Biochemist: The target is a GTP-binding protein TrmE N-terminal domain-containing protein from Gemmatimonadota: MLSDPIVALATPPGRSAVAVIRLSGAGAFDVASRCLRPFSRTPPRTARRAHLLHPITAELVDDVLAACFPAPRSYTGQDLVEISTHGGLLVPAEAVAALVAAGTRLAAPGEFTRRAVLNGKLDLVQAEATADLIDAGSPAQRRHALQQLERGLSRRSSSSRR

The starting minibinder is: SALEELEEAHRDLIEALEADPEDTTRIRRALREAMREFAGGPGRAETGRRFFHLELEIVEEFDPDNEDLNEAVYGVVTALVRAEQ

Co-folded model of the target and the binder:
């Protein structure tokens, strides 16, 4: 369903300083409230500190920063929470698992971008190029996706900048 | 560049801390050191984690309803993520 809450790691997996997890959809703030202590709906583009807990075991996963984006002013056009965790392999995976246990599901590949297109946040050419970059499994696929993205940017530049 | 955006966000956070009625001298000094270490080259995962930890400390130590400060912290963390990539 295009409105159910979805979750995904938005930053590359692996060693990093910070990992960003996105949670979006109808009920996204309810899911967040089951894992984040404290949780409140913040003004957009402001950060609040929270403990991210597993919703069943109450084990601490990490100390995080959370930022809320009520619909429609978010990447997807739906309610969205950005959760910034310490990076690495284990903590971000545990954070995603906790959010799934709280009543969301892993996003399908490109699903955040598809919602963005359907809600008018991205055009179709940009969405196809972005999804192809995400899903590229070879250098040839990556080059093709970059070409599509360049076409979308070129059209956007000539029409939107005057 | 991503690093220039981080430097700008860092300056905004320093200014927000200077406007706070509490004495922020120690945390501002720590932030300047963290920025220098991150910008200075290799090991950005390690130096970036120390930088991120300072952001957590700021949000914990100050009024959670200080929206200007919380917005500045959000800006730094967002820019930090991009600059590491």
């Amino acid at each position: 369903m295009l409105s159910d809450p979805i979750v995904a790691l938005a930053t590359p997996p692996g060693r990093s300083a910070v990992a960003v997890i996105r949670l979006s959809g109808a009920g996204a703030f309810d899911v967040a409230s089951r894992c984040l202590r404290p949780f409140s709906r913040t003004p957009p583009r402001t950060a609040r500190r929270a403990h991210l807990l597993h919703p069943i075991t109450a084990e601490l996963v990490d100390d995080v920063l959370a930022a809320c984006f009520p619909a429609p002013r978010s990447y997807t056009g739906q309610d969205l929470v950005e959760i910034s965790t310490h990076g690495g392999l284990l903590v971000p995976a545990e954070a995603v698992a906790a959010l799934v246990a709280a009543g969301t599901r892993l996003a399908a590949p490109g699903e955040f971008t598809r919602r963005a297109v359907l809600n008018g946040k991205l055009d179709l050419v940009q969405a196809e190029a972005t999804a192809d970059l995400i899903d590229a499994g070879s250098p040839a696929q990556r080059r093709h996706a970059l070409q599509q993205l360049e076409r979308g940017l070129s059209r956007r530049s000539s029409s939107s900048r005057r | 560049s991503a690093l220039e955006e981080l430097e700008e966000a860092h300056r905004d956070l320093i200014e927000a801390l200077e406007a706070d009625p509490e004495d922020t001298t120690r945390i501002r000094r720590a932030l300047r050191e963290a920025m220098r270490e991150f910008a200075g080259g290799p090991g950005r995962a390690e130096t970036g984690r120390r930088f991120f930890h300072l952001e957590l400390e700021i949000v914990e130590e100050f009024d959670p309803d200080n929206e200007d400060l919380n917005e500045a912290v959000y800006g730094v963390v967002t820019a930090l993520v991009r600059a590491e990539q």

Structural biologist: Every structure here, and every gain, loss or lack of change, is estimated by computation rather than measured.

Biochemist: What happens in the first trial, with p.Tyr74Asp in the binder?

Structural biologist: Tyr74, on helix 4, lies against target Arg45, Thr46, Ala67 and Phe69 and hydrogen-bonds to Glu82. Predicted binding is greatly reduced. No reliable pose emerges, perhaps because a charge is poorly accommodated on this partly nonpolar patch.

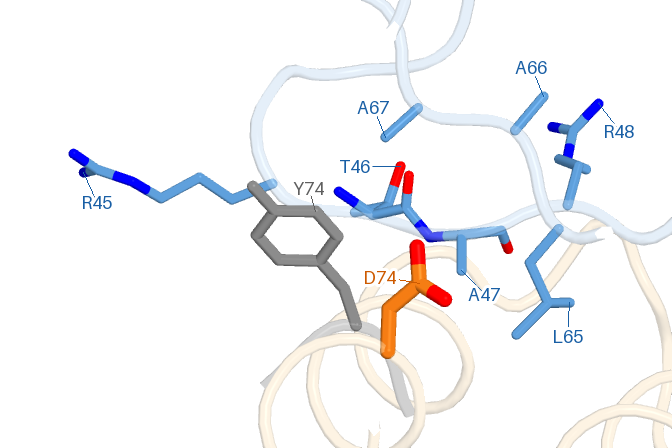
p.Tyr74Asp overlaid on the earlier pose near target Arg45, Thr46 and Ala67, with the old side chain gray, the new orange and target residues blue. The close-ups each come from a single predicted structure, whose polar contacts are dashed; only those that persist from model to model count as bonds in the text.

Biochemist: And p.Ala45Ile with p.Tyr74Met?

Structural biologist: Ala45, on helix 3, touches target Ser16, and Tyr74 sits as before. The pair is predicted to be very damaging. The binder cannot be placed confidently, and either mutation could be responsible.

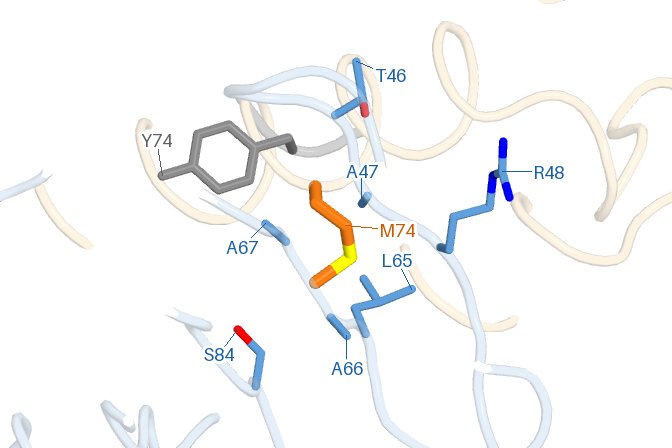
p.Tyr74Met overlaid on the earlier pose near target Thr46 and Ala67.

Biochemist: What about p.Val59Leu?

Structural biologist: Val59, on helix 3, contacts target Arg48, Arg49 and Leu65. The mutation is expected to enhance affinity, so it enters the running best. Leu59 touches only target Arg49, and two backbone hydrogen bonds disappear elsewhere, so the contacts don't explain the gain.

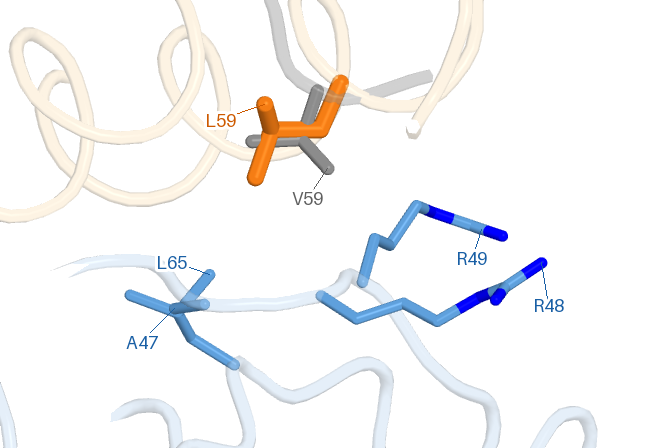
p.Val59Leu beside target Arg48, Arg49 and Leu65.

Biochemist: How do p.Arg49Phe, p.His53Gln, p.Glu60Trp and p.Glu71Asp fare together?

Structural biologist: Binder Arg49 hydrogen-bonds to the target's Ser16 backbone and touches Ala17 and His86, near the like-charged Arg15. Binder His53 grazes target His86, while Glu60 and Glu71 form salt bridges with target Arg49 and Arg45, respectively. Predicted binding falls sharply. There is no dependable pose; losing several polar interactions at once may be too much.

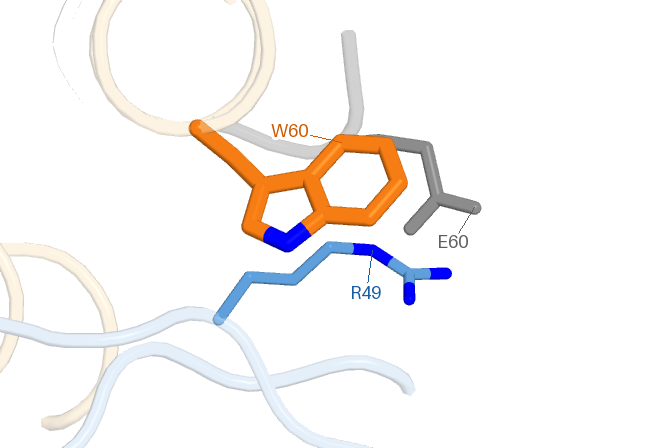
p.Glu60Trp overlaid on the earlier pose beside target Arg49.

Biochemist: And p.Arg49Leu with p.Asn70Gln?

Structural biologist: Binder Arg49 has that hydrogen bond to target Ser16, and Asn70, on helix 4, rests on target Thr46. This combination is expected to reduce affinity severely. The pose becomes uncertain, possibly because leucine's side chain cannot hydrogen-bond, though neither mutation is isolated.

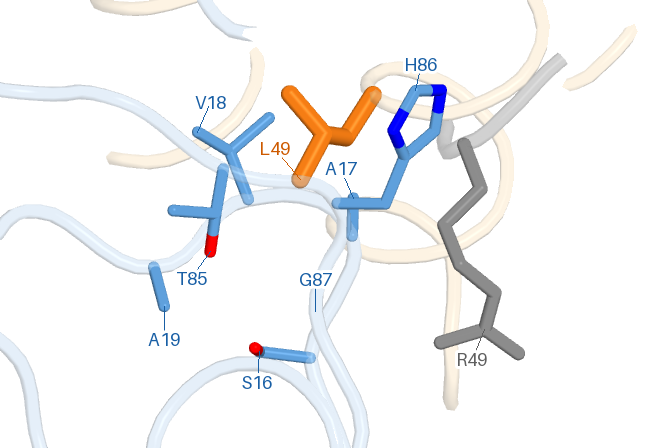
p.Arg49Leu overlaid on the earlier pose near target Ser16, Ala17 and His86.

Biochemist: What if those positions take p.Arg49Gln and p.Asn70Lys?

Structural biologist: The original residues again meet target Ser16, Ala17, His86 and Thr46. Predicted binding is essentially unchanged, and the running best stands. Gln49 keeps the bond to target Ser16, while Lys70 touches target Thr46 and makes a backbone hydrogen bond with Ala47. A long polar side chain may be enough at binder position 49.

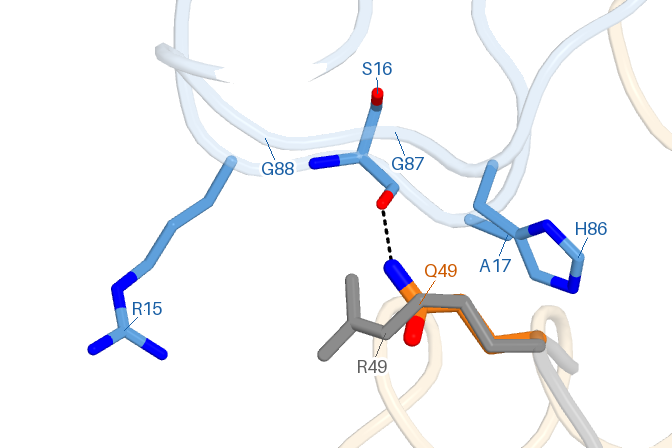
p.Arg49Gln near target Arg15, Ser16 and Ala17.

Biochemist: What comes of p.Glu46Tyr and p.Glu84Leu?

Structural biologist: Binder Glu46 has no lasting target contact. Glu84, on helix 4, touches target Ser16 and Ala17, hydrogen-bonding to the latter's backbone. The pair is predicted to be highly damaging. No trustworthy pose remains. Leucine would forfeit that bond, a plausible cause, though the tyrosine may contribute.

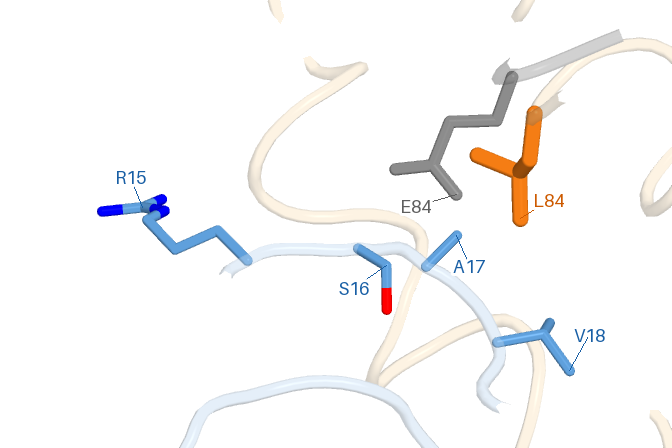
p.Glu84Leu overlaid on the earlier pose near target Ser16 and Ala17.

Biochemist: And p.Glu57Arg with p.Asn70Gln?

Structural biologist: Binder Glu57 makes no steady contact, and Asn70 touches target Thr46. Predicted binding is improved, and both mutations join the running best. Gln70 reaches target Thr46 and Ala47, binder Val73 gains target Leu65, and Arg57 stays unengaged. Glutamine's extra reach may help, though credit cannot be divided. This also points toward Leu49 as the earlier problem.

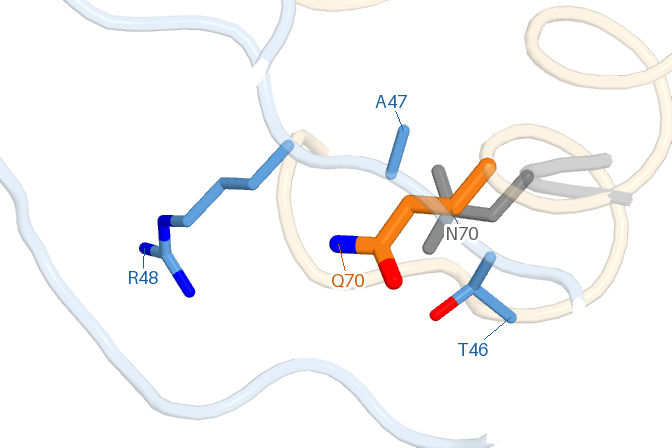
p.Asn70Gln beside target Thr46 and Ala47.

Biochemist: What about p.Ala45Val, p.His53Asp, p.Val77Asn and p.Glu84Gln?

Structural biologist: In that order, the old residues touch target Ser16, hydrogen-bond to His86, rest on Leu65, and bond to the Ala17 backbone. The set is predicted to be advantageous and is carried forward. Val45 and Asp53 keep their partners. Asn77 adds a hydrogen bond to target Ser84, and Gln84 bonds to the backbone of both target Ala17 and Val18. These additions may outweigh binder Arg49 losing its bond to target Ser16 and binder Asp65 its salt bridge to target Arg48. No single mutation is isolated.

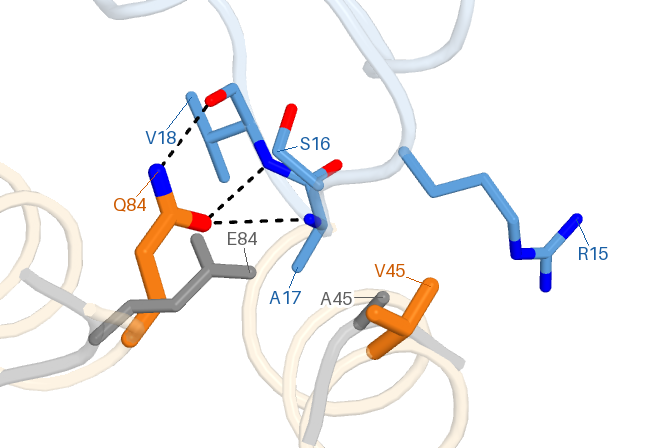
p.Glu84Gln and p.Ala45Val near target Ser16, Ala17 and Val18.

Biochemist: How about p.Leu59Phe with p.Gln70Asp?

Structural biologist: Leu59 now touches target Ala47 and Arg48; Gln70 touches target Thr46 and Arg48 and shares a backbone hydrogen bond with Ala47. The pair is predicted to be tolerated, leaving the running best in place. Phe59 meets target Arg48, Arg49 and Leu65, and Asp70 adds a salt bridge to Arg48. That bridge may be too exposed to water to contribute much.

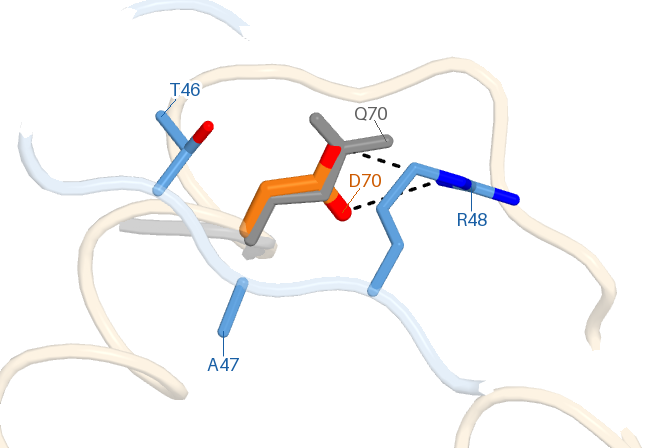
p.Gln70Asp beside target Thr46, Ala47 and Arg48.

Biochemist: What does p.Tyr74Asn do?

Structural biologist: Tyr74 currently covers target Arg45, Thr46, Ala47, Ala67 and Phe69. Predicted binding is about the same, so tyrosine stays. Asn74 keeps the first three contacts and hydrogen-bonds to the target's Arg45 backbone, perhaps offsetting the lost packing. The ring seems dispensable here, although aspartate and methionine were tried in a different background.

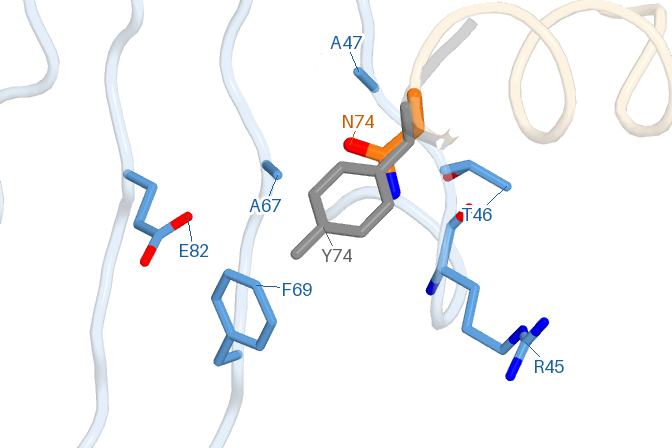
p.Tyr74Asn near target Arg45, Thr46, Ala67 and Phe69.

Biochemist: And p.Glu60Thr?

Structural biologist: Glu60, on helix 3, lies along target Arg49 and forms a salt bridge with it. The mutation is expected to reduce affinity greatly. Thr60 still touches that arginine, without the bridge, and binder Leu59 loses target Ala47. A short, beta-branched residue may suit both this contact and the helix poorly.

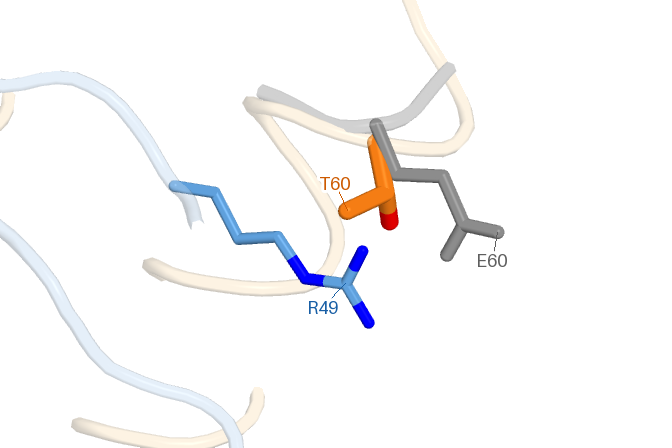
p.Glu60Thr beside target Arg49.

Biochemist: What about p.Val45Leu with p.Gln70His?

Structural biologist: Val45 touches target Ser16, and Gln70 lies along target Thr46 to Arg48. Predicted binding holds level, and neither is kept. Leu45 retains its contact, and His70 adds hydrogen bonds to target Ala47 and Arg48. Extra polar contacts here may merely replace bonds to water.

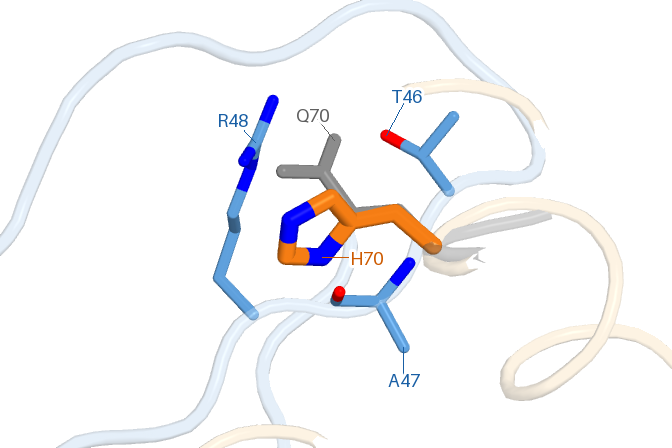
p.Gln70His beside target Thr46, Ala47 and Arg48.

Biochemist: How do p.Gly48Ala, p.Arg49Asp, p.Glu60Ala and p.Asn77Ser fare?

Structural biologist: Binder Gly48 grazes target Ala17, and binder Arg49 rests on target His86. Glu60 pairs with target Arg49, while Asn77 touches target Leu65 and bonds to Ser84. Predicted binding is reduced. Ala48, Asp49 and Ser77 make only faint contacts, and Ala60 has no salt bridge. Shortening three side chains probably loosens the fit.

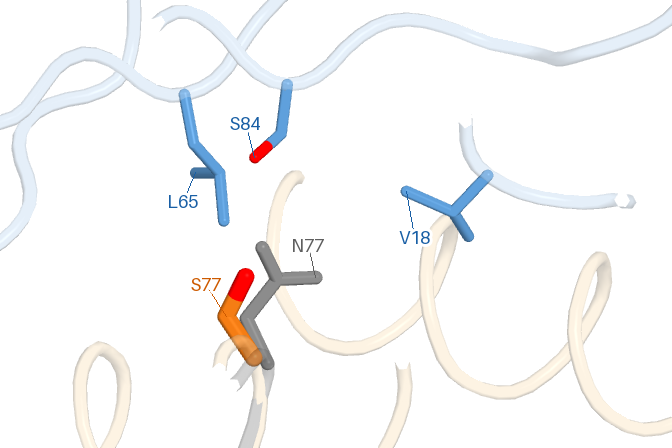
p.Asn77Ser near target Val18, Leu65 and Ser84.

Biochemist: And p.Glu67Gln with p.Gln85Met?

Structural biologist: Binder Glu67 brushes target Pro43 and Thr46, and the terminal Gln85 brushes target Pro12. Both together are predicted to be tolerated, without displacing the running best. Gln67 remains marginal, and Met85 settles against target Thr11 and Pro12, perhaps too peripheral to matter.

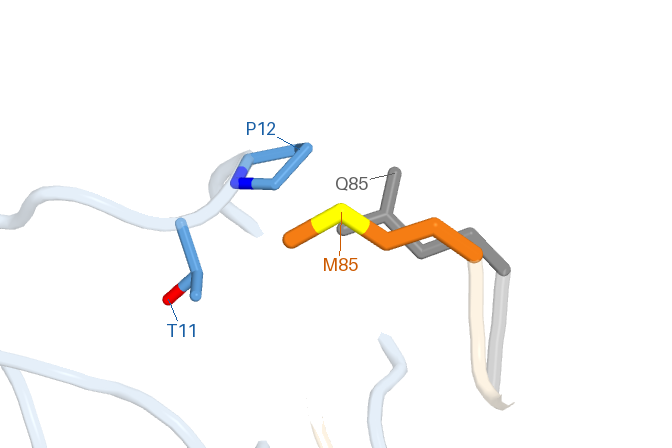
p.Gln85Met beside target Thr11 and Pro12.

Biochemist: What happens with p.Leu56Glu and p.Pro64Asp?

Structural biologist: Leu56, on helix 3, nestles among target Arg49, Asp63, Val64 and Leu65, with a backbone hydrogen bond to that arginine. Binder Pro64, in a loop, skims target Arg48. A large drop in affinity is expected. No convincing pose is found. Burying a carboxylate near target Asp63 is a likely cause, though losing proline could also disturb the loop.

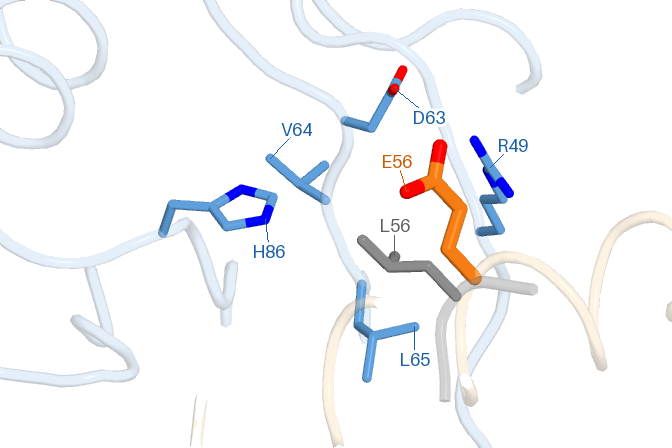
p.Leu56Glu overlaid on the earlier pose near target Arg49, Asp63, Val64 and Leu65.

Biochemist: What about p.Gly48Leu with p.Gln70Tyr?

Structural biologist: Binder Gly48 is just in reach of target Ala17, and Gln70 spans target Thr46 to Arg48. The pair is predicted to be damaging. Leu48 gains little, Tyr70 loses target Thr46, and binder Phe52 loses target Leu65. The added bulk may shift the helices.

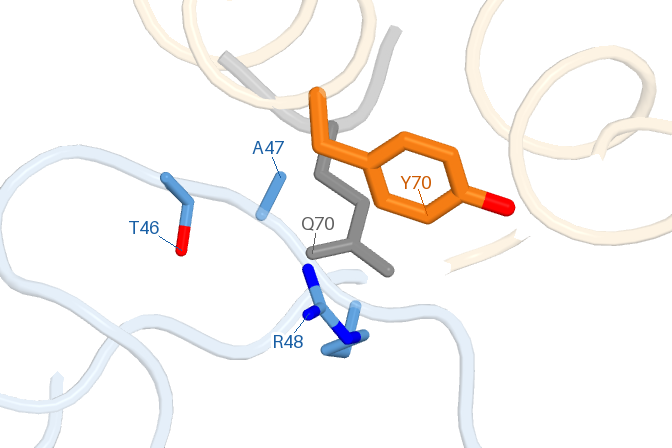
p.Gln70Tyr near target Thr46, Ala47 and Arg48.

Biochemist: And p.Glu60Arg with p.Glu71Gln?

Structural biologist: Glu60 has its salt bridge to target Arg49, and Glu71 only skims target Arg45 and Thr46. Predicted binding is effectively unchanged, so neither is adopted. Gln71 stays marginal, and Arg60 lies against target Arg49 despite their like charges. Given the threonine result, a long, flexible, helix-friendly side chain may matter more than the bridge.

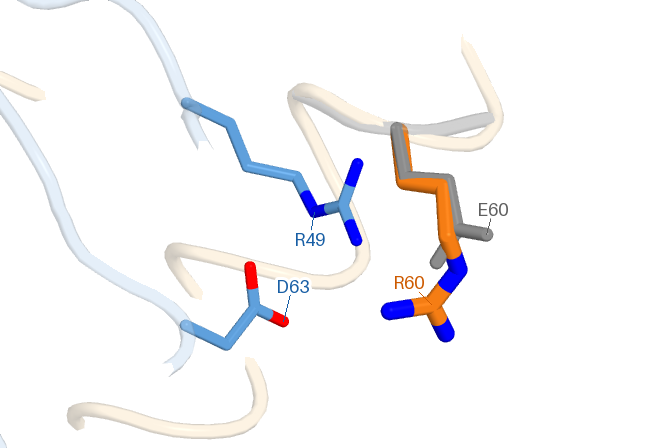
p.Glu60Arg near target Arg49 and Asp63.

Biochemist: Which design is best overall?

Structural biologist: The one carrying p.Ala45Val, p.His53Asp, p.Glu57Arg, p.Val59Leu, p.Asn70Gln, p.Val77Asn and p.Glu84Gln. Its predicted binding is far better than at the start, with a confidently modelled interface: SALEELEEAHRDLIEALEADPEDTTRIRRALREAMREFAGGPGRVETGRRFFDLELRILEEFDPDNEDLQEAVYGVNTALVRAQQ

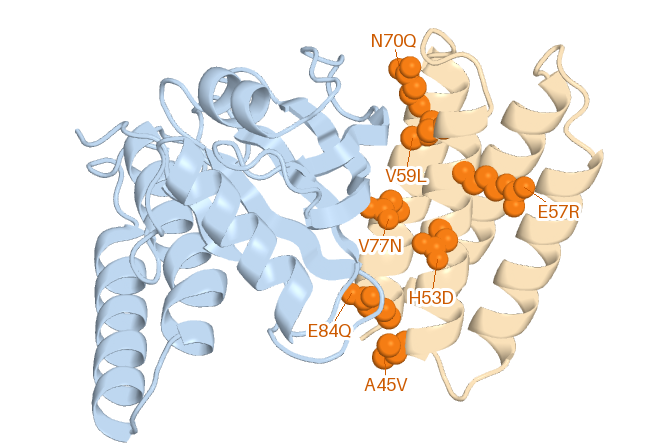
The final complex, with the target pale blue, the binder pale orange and side chains that differ from the start as orange spheres.

Biochemist: So what does this target want from a binder?

Structural biologist: The predictions favor a nonpolar center on helices 3 and 4. Binder Phe52, Leu56 and Val81 cover target strands around Val18, Val20, Leu65 and His86, with Leu59 alongside, though Phe52 and Val81 were never varied. Around them, the favored binder has Asp53, Asn77 and Gln84 hydrogen-bonding to target His86, Ser84 and the Ala17–Val18 backbone, respectively. Binder positions 49 and 60 appear to prefer long polar side chains, 74 takes tyrosine or asparagine, and 70 accepts various polar residues.

The predictions argue against threonine at binder position 60 and, in the starting design, aspartate at 74. Less certainly, because mutations came together, they disfavor an acid at 56, nonpolar residues at 49 or 84, and enlarging Gly48. Extra contacts at the rim bring no reliable predicted gain.